Client: The target is a DUF2188 domain-containing protein, possibly just one domain of it: MGKNQHVTPHPSGGWQVKGEGNQKATKVTDTKQEAIDIARQIAKNQGSELIIHGKDGKIQSKDSHGNDPFPPKG
The starting binder is a nanobody, numbered sequentially rather than by an antibody scheme: QVQLVESGGGLVQAGGSLRLSCAASGSIDYILAAGWYRQAPGKERELVAAISFSERTNYADSVKGRFTISRDNAKNTVYLQMNSLKPEDTAVYYCNFVIYNDDVPPYEPGNYWGKGTPVTVSS

Folding the sequences together gives this model.
């Protein structure tokens, strides 16, 4: 099992993709969506989770074994 | 703000296909989730298909195997490919986006709806 992938704000601006517990970002991007796309592919390839943070550091979205947030049912 | 534009609806014969599109414009950091709903006259609006930020999908039982939802994140667009259409699929179809914009406190998702696109399936 690979490390869970986090999308967080980068200290110098933009967004970063970072494996849980790693000190160094795997990738830094200008847009949040780009970071999410990269992190999603890494997590999918490793069978790990994707965790998206806001600028305040709080978790906004987490891929928890297929229990992703969806729009309301009907 | 965010605006949604739906397209691709219309009149089609039973057994035919249509592809609905819904493009979002405006201030968008990412699309948390998107979906297609439909409402036939005299009925409640029902979820047809949904796709998450991790691209997991969910379908109503009545459309499984016939409809496919997909998203193009670079274009902030969501698609519904509708195959093997039946008269029972006749409805107004609405797209829904749940969108984050981290520049606007309190940093909660916004819930946005399209105006609806009519789909009529004739027998």

Where do they meet?

Consultant: The target offers a hydrophobic patch of Ile36, Leu50 and Ile52, charged residues including Lys32, Arg40, Lys55 and Asp63, and a loop carrying Phe70 and Pro71. All three binder CDRs and some framework residues reach this site. The structures are models, so every effect on binding is a prediction, not a measurement.

Client: What does Leu32→Asp/Asn58→Trp do to the binder?

Consultant: Leu32 in CDR1 rests against target Pro69, and Asn58 in CDR2 against target Phe70. The pair gives a large predicted gain and becomes the working design. Asp32 hydrogen-bonds to target Ser61, while Trp58 covers target Phe70 and Pro71. A broad aromatic face plausibly suits those two rings, though either substitution could be responsible.

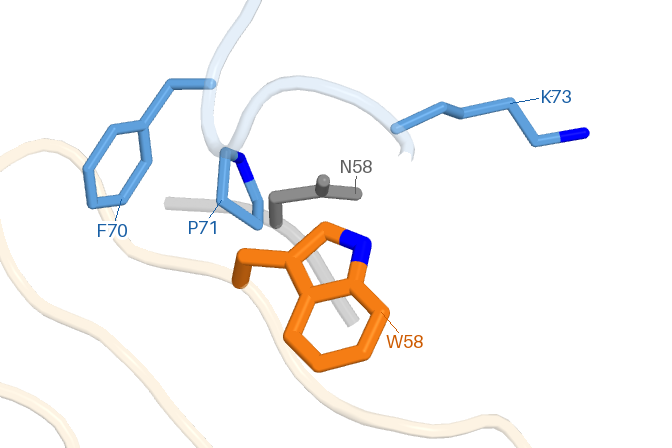
Asn58→Trp beside target Phe70, Pro71 and Lys73, with the old side chain gray, the new one orange and target residues blue. In every panel, a dashed line is a polar contact in that particular model; some don't hold up in repeat predictions, and the text doesn't count them.

Client: What about Asp32→Val/Tyr107→Phe?

Consultant: Asp32 makes that bond to target Ser61, and Tyr107 in CDR3 lies against target Lys55 and Asp56. The predicted effect is negative. Val32 and Phe107 only graze the target, and binder Tyr100 loses its hydrogen bond to the target Gln60 backbone. Removing polar groups from a polar surface is a likely cause.

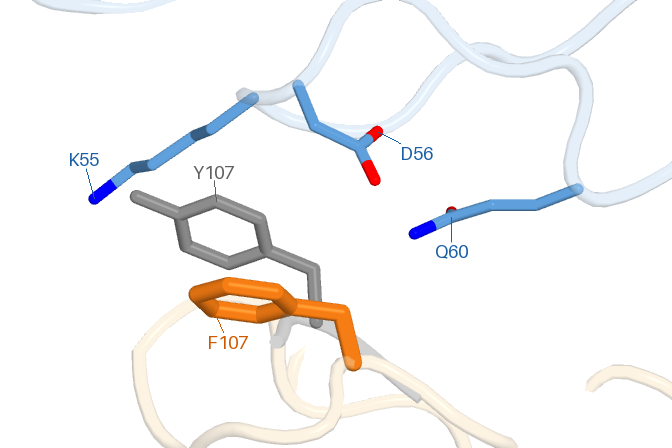
Tyr107→Phe near target Lys55, Asp56 and Gln60.

Client: And Tyr30→Glu/Ser52→Leu/Trp58→Phe/Asp102→Gln?

Consultant: Tyr30 in CDR1 touches target Lys32, Ile36 and Ile52 and hydrogen-bonds to Gln60 and Ser61. Ser52 and Trp58 meet target Phe70. Asp102 in CDR3 forms a salt bridge with target Lys32 and bonds to Lys55 and Gln60. This variant is predicted to be very harmful. The nanobody docks differently, with Glu30 taking over the Lys32 salt bridge and Phe58 making no lasting contact. Changing several anchors at once probably undoes the original fit.

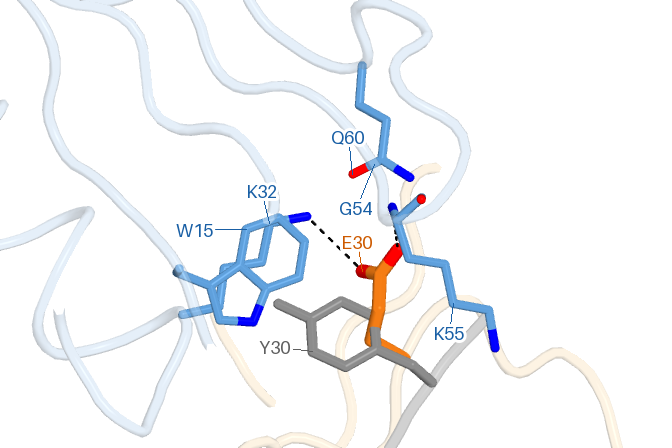
Tyr30→Glu near target Trp15, Lys32 and Lys55, with the old binder laid onto the new pose.

Client: How does Tyr30→Ser/Ile31→Trp/Ala50→Pro/Phe53→Leu fare?

Consultant: Beside Tyr30, Ile31 brushes target Gln33. In CDR2, Ala50 touches target Phe70, and Phe53 spans target Leu50, Ile52 and Ser61 through Asp63. There is a large predicted loss. Ser30 reaches only target Gln33, Trp31 adds little, and Leu53 gains target Ile36 but leaves Ser61 and Lys62. Losing two aromatic rings likely outweighs the new contact between Pro50 and target Pro71.

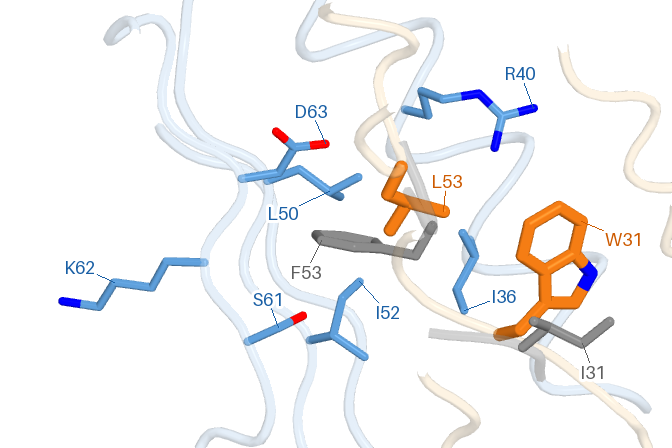
Phe53→Leu/Ile31→Trp, with target Ile36, Leu50, Ile52 and Ser61 through Asp63.

Client: What happens with Phe53→Ile/Glu55→Tyr?

Consultant: Phe53 occupies the hydrophobic patch, and Glu55 forms a salt bridge with target Arg40. Together the substitutions are predicted to be harmful. Ile53 stays on the patch but leaves target Ser61 and Lys62, and binder Tyr30 loses its Ser61 bond. Tyr55 hydrogen-bonds to Arg40 without matching its charge. Either change could account for the cost.

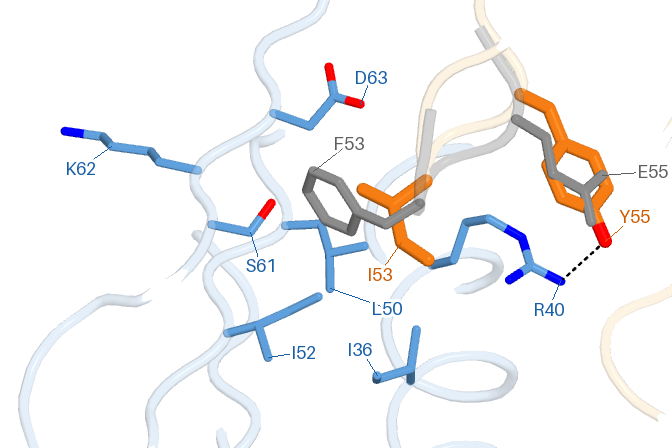
Phe53→Ile/Glu55→Tyr among target Arg40, Leu50, Ile52 and Asp63.

Client: And Ile51→Val/Phe53→Ile?

Consultant: Ile51 only skims target Phe70, next to Phe53 on the patch. The predicted effect is again negative. Val51 is just as peripheral, while Ile53 shifts as before and Tyr30 again loses target Ser61. The salt bridge from Glu55 survives here, so suspicion falls on the shared substitution: a branched side chain may fit less well than a flat ring.

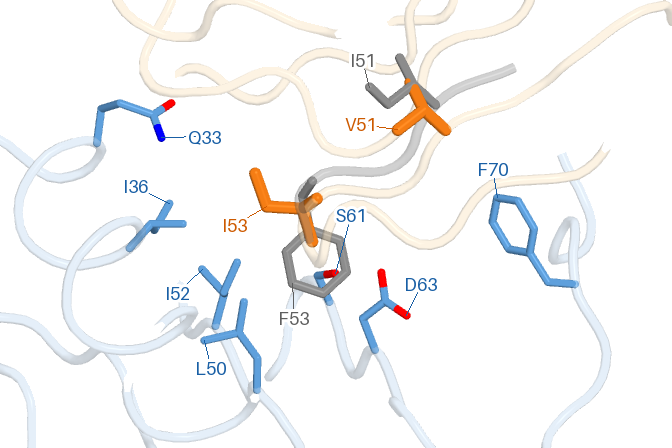
Phe53→Ile/Ile51→Val with target Ile36, Leu50, Ile52 and Phe70.

Client: What comes of Asp29→Gly/Tyr107→Ser?

Consultant: Asp29 in CDR1 touches target Lys32, and Tyr107 touches target Lys55 and Asp56. The pair is predicted to be harmless, with no clear benefit, so the working design stays. Both new residues make only glancing contact, and binder Asp103 gains a salt bridge to Lys55. Tyr107 looks dispensable, which suggests that Asp32→Val drives the earlier loss with Phe107.

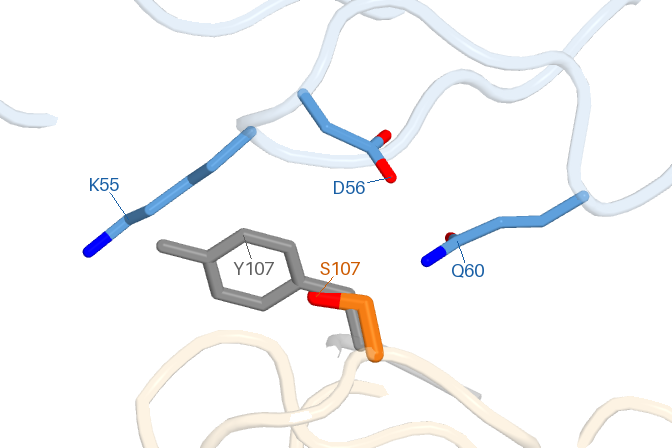
Tyr107→Ser beside target Lys55, Asp56 and Gln60.

Client: How about Asp29→Ser/Ser52→Asn?

Consultant: The old residues lie against target Lys32 and Phe70, respectively. This brings a predicted gain, and the variant becomes the working design. Ser29 and Asn52 keep the same partners, while binder Arg56 reaches target His65 and the Tyr107 backbone bonds to target Gln60. Small adjustments in the loops may help, but the contacts offer no clear explanation.

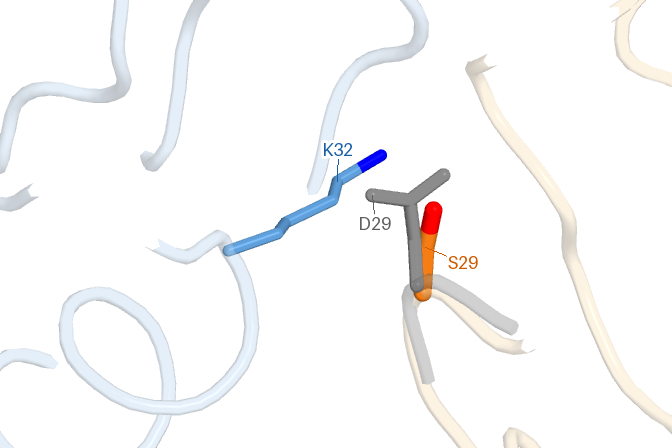
Asp29→Ser next to target Lys32.

Client: What is the prediction for Asp32→Leu/Ser54→Tyr/Trp58→Arg/Tyr100→Ser?

Consultant: Asp32, Ser54 and Tyr100 hydrogen-bond to target Ser61, Asp63 and the Gln60 backbone, respectively, and Trp58 rests on target Phe70. The predicted effect is strongly negative. No reliable binding arrangement emerges, so new contacts cannot be read. Disturbing three hydrogen bonds and an aromatic contact together may be too much.

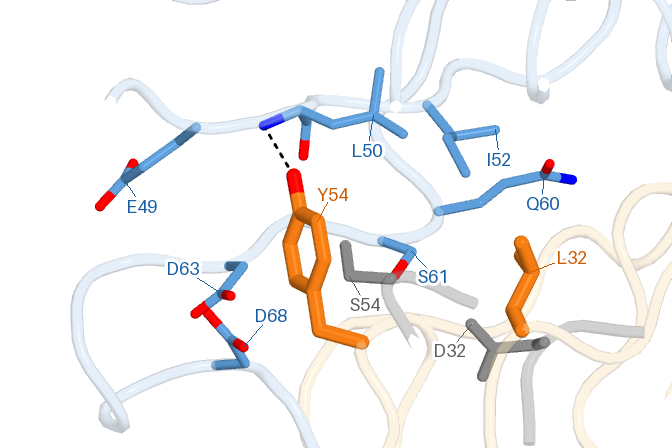
Ser54→Tyr/Asp32→Leu near target Leu50, Gln60, Ser61 and Asp63.

Client: And Phe53→Met/Ser54→Asn?

Consultant: Phe53 sits on target Leu50 and Ile52, with Ser54 bonded to target Asp63. The result is a predicted loss. Met53 keeps all of phenylalanine's partners and Asn54 still bonds to Asp63, yet binder Tyr30 loses its Ser61 bond once more. The rigid ring may help position its neighbors in a way flexible methionine cannot.

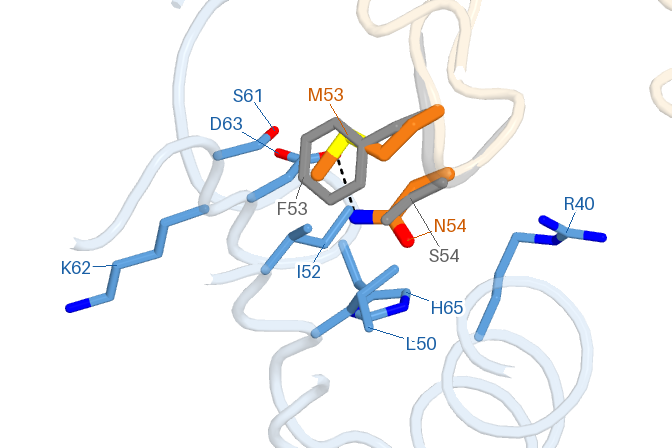
Phe53→Met/Ser54→Asn with target Arg40, Leu50, Ile52 and Asp63.

Client: What does Tyr30→Gly/Phe53→Val/Asp102→Tyr/Tyr107→Thr do?

Consultant: Tyr30 and Phe53 share target Ile52, Asp102 pairs with target Lys32, and Tyr107 lies by target Lys55. A large predicted loss follows, and the model finds no convincing placement for the nanobody. Removing both rings and a salt bridge is the likely reason, though their shares cannot be separated.

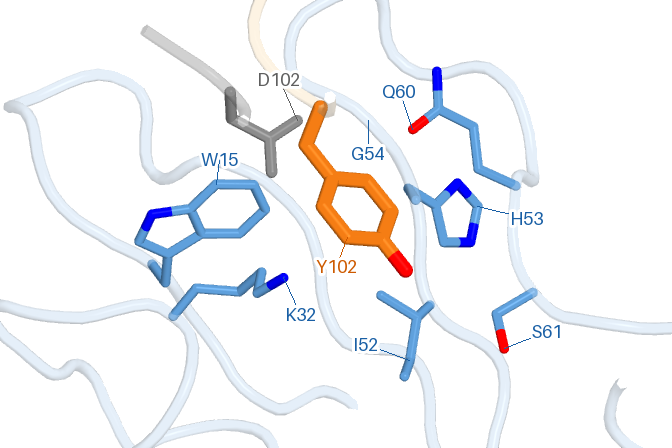
Asp102→Tyr near target Trp15, Lys32 and Gln60.

Client: What about Ala34→Met/Phe53→Leu/Trp58→Lys/Pro106→Gly?

Consultant: Ala34 has no consistent contact, and Pro106 just brushes target Asp56. Phe53 covers the patch, and Trp58 meets target Phe70. The combination is predicted to be very harmful. Leu53 touches only target Ile36 and Leu50, Lys58 stays by Phe70, and Met34 and Gly106 offer almost nothing. Poorer aromatic packing probably explains much of it.

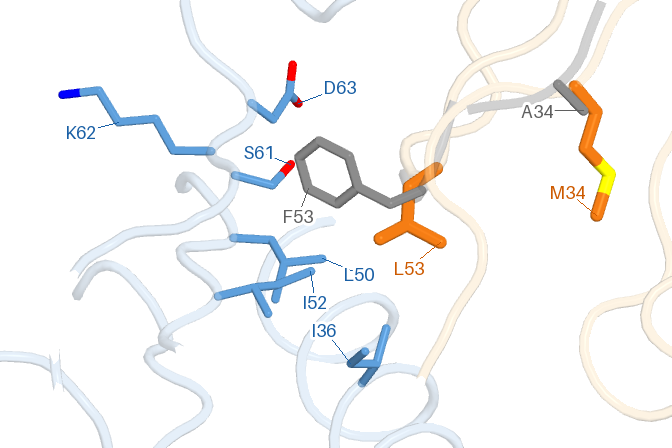
Phe53→Leu/Ala34→Met, with target Ile36, Leu50, Ile52 and Asp63.

Client: And Arg56→Leu/Asp102→Gly?

Consultant: Arg56 in CDR2 forms a salt bridge with target Asp63. Asp102 forms one with target Lys32 and also contacts Trp15, Lys55 and Gln60. The predicted effect is sharply negative. Leu56 moves to target Phe70, and Gly102 has only a backbone bond to Gln60. Binder Asp103 moves against Trp15 and Lys32, but apparently cannot make up for two lost charge pairs.

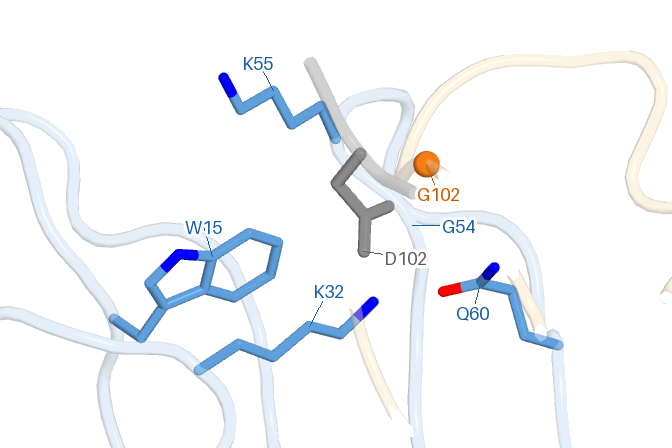
Asp102→Gly among target Trp15, Lys32, Lys55 and Gln60.

Client: How does Ser29→Asp/Asn52→Ser/Phe53→Leu/Trp58→Tyr turn out?

Consultant: Ser29 touches target Lys32, Asn52 and Trp58 touch target Phe70, and Phe53 holds the patch. It amounts to a large predicted loss. Tyr58 covers target Phe70 and Pro71, but Leu53 leaves target Ser61 and Lys62, Tyr30 loses its Ser61 bond, and Glu55 separates from target Arg40. Undoing the helpful pair at 29 and 52 probably adds to the cost of replacing Phe53.

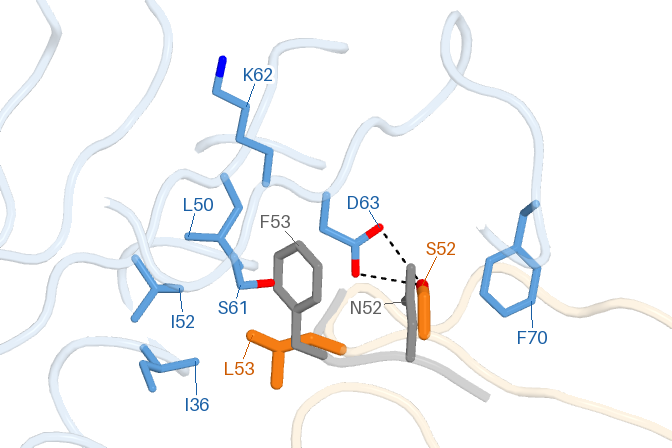
Phe53→Leu/Asn52→Ser near target Leu50, Ile52, Asp63 and Phe70.

Client: What about Ala33→Ile/Val98→Asp/Pro106→Gly/Glu108→Gly?

Consultant: Ala33 in CDR1 and Val98 and Glu108 in CDR3 have no persistent target contact, and Pro106 grazes target Asp56. The set is predicted to be helpful and becomes the working design. Ile33 reaches target Pro72, while the other three make no lasting contact. Binder Asn52 now bonds to target Asp63 as Ser54 lets go, and Arg56 reaches target Phe70 and the Asp68 backbone. Extra packing on that loop may help, but indirect effects from CDR3 are also possible.

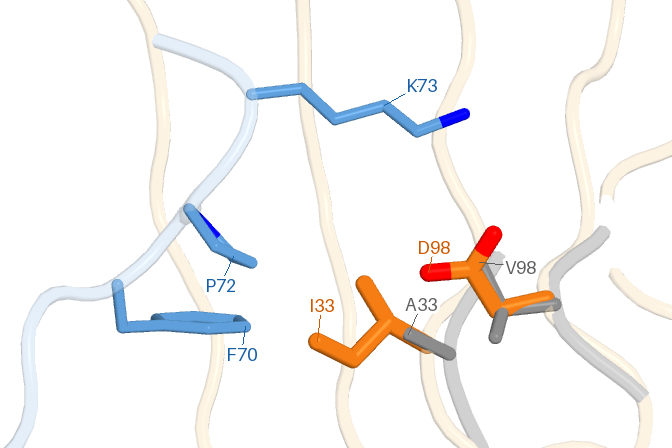
Ala33→Ile/Val98→Asp beside target Phe70, Pro72 and Lys73.

Client: And Tyr30→His/Ile31→Ser?

Consultant: Tyr30 lies against target Lys32, Ile36 and Ile52 and bonds to Gln60 and Ser61, whereas Ile31 hardly meets target Gln33. The predicted effect is strongly negative, and no trustworthy pose remains. Histidine is shorter and more polar, so it probably cannot combine tyrosine's packing and hydrogen bonds. Ile31 could also matter for the loop's shape.

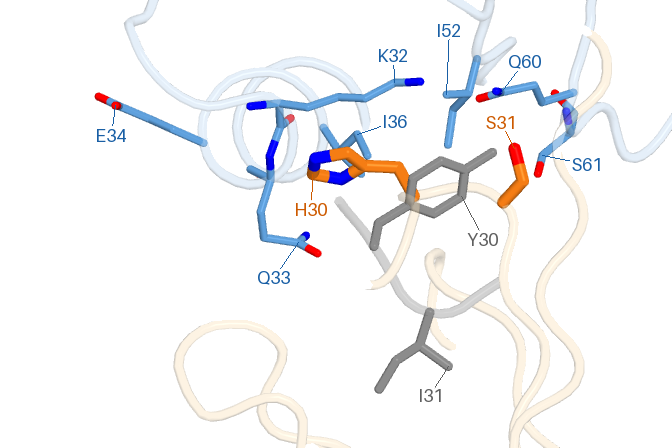
Tyr30→His/Ile31→Ser laid onto the earlier design's pose, near target Lys32, Ile36, Ile52, Gln60 and Ser61.

Client: Which design comes out best overall?

Consultant: The one carrying Asp29→Ser/Leu32→Asp/Ala33→Ile/Ser52→Asn/Asn58→Trp/Val98→Asp/Pro106→Gly/Glu108→Gly. It shows a large predicted gain over the start, with a confidently modeled interface. Its sequence is: QVQLVESGGGLVQAGGSLRLSCAASGSISYIDIAGWYRQAPGKERELVAAINFSERTWYADSVKGRFTISRDNAKNTVYLQMNSLKPEDTAVYYCNFDIYNDDVPGYGPGNYWGKGTPVTVSS

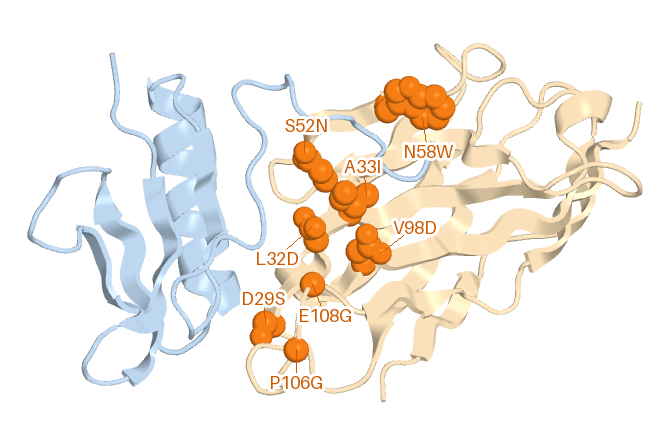
The final complex, with the target pale blue, the binder pale orange and side chains that differ from the start as orange spheres.

Client: So what does this target want from a binder?

Consultant: The predictions favor two aromatic anchors around target Ile52: binder Phe53, which also covers Leu50, and Tyr30, which also bonds to Gln60 and Ser61. They favor Trp58 over target Phe70 and Pro71, perhaps helped by Ile33 at Pro72.

Around these, they favor matched charges, with binder Glu55 facing target Arg40, Arg56 facing Asp63, Asp102 facing Lys32 and Asp103 facing Lys55. Hydrogen bonds from binder Asp32, Asn52 and Tyr100 to target Ser61, Asp63 and Gln60 complete the site. Binder positions 29 and 107 appear to tolerate small residues.

The models argue against replacing Tyr30 or Phe53, even with similar residues, making position 32 hydrophobic, or giving up salt bridges. Because every variant combines substitutions, each single-residue preference remains an inference.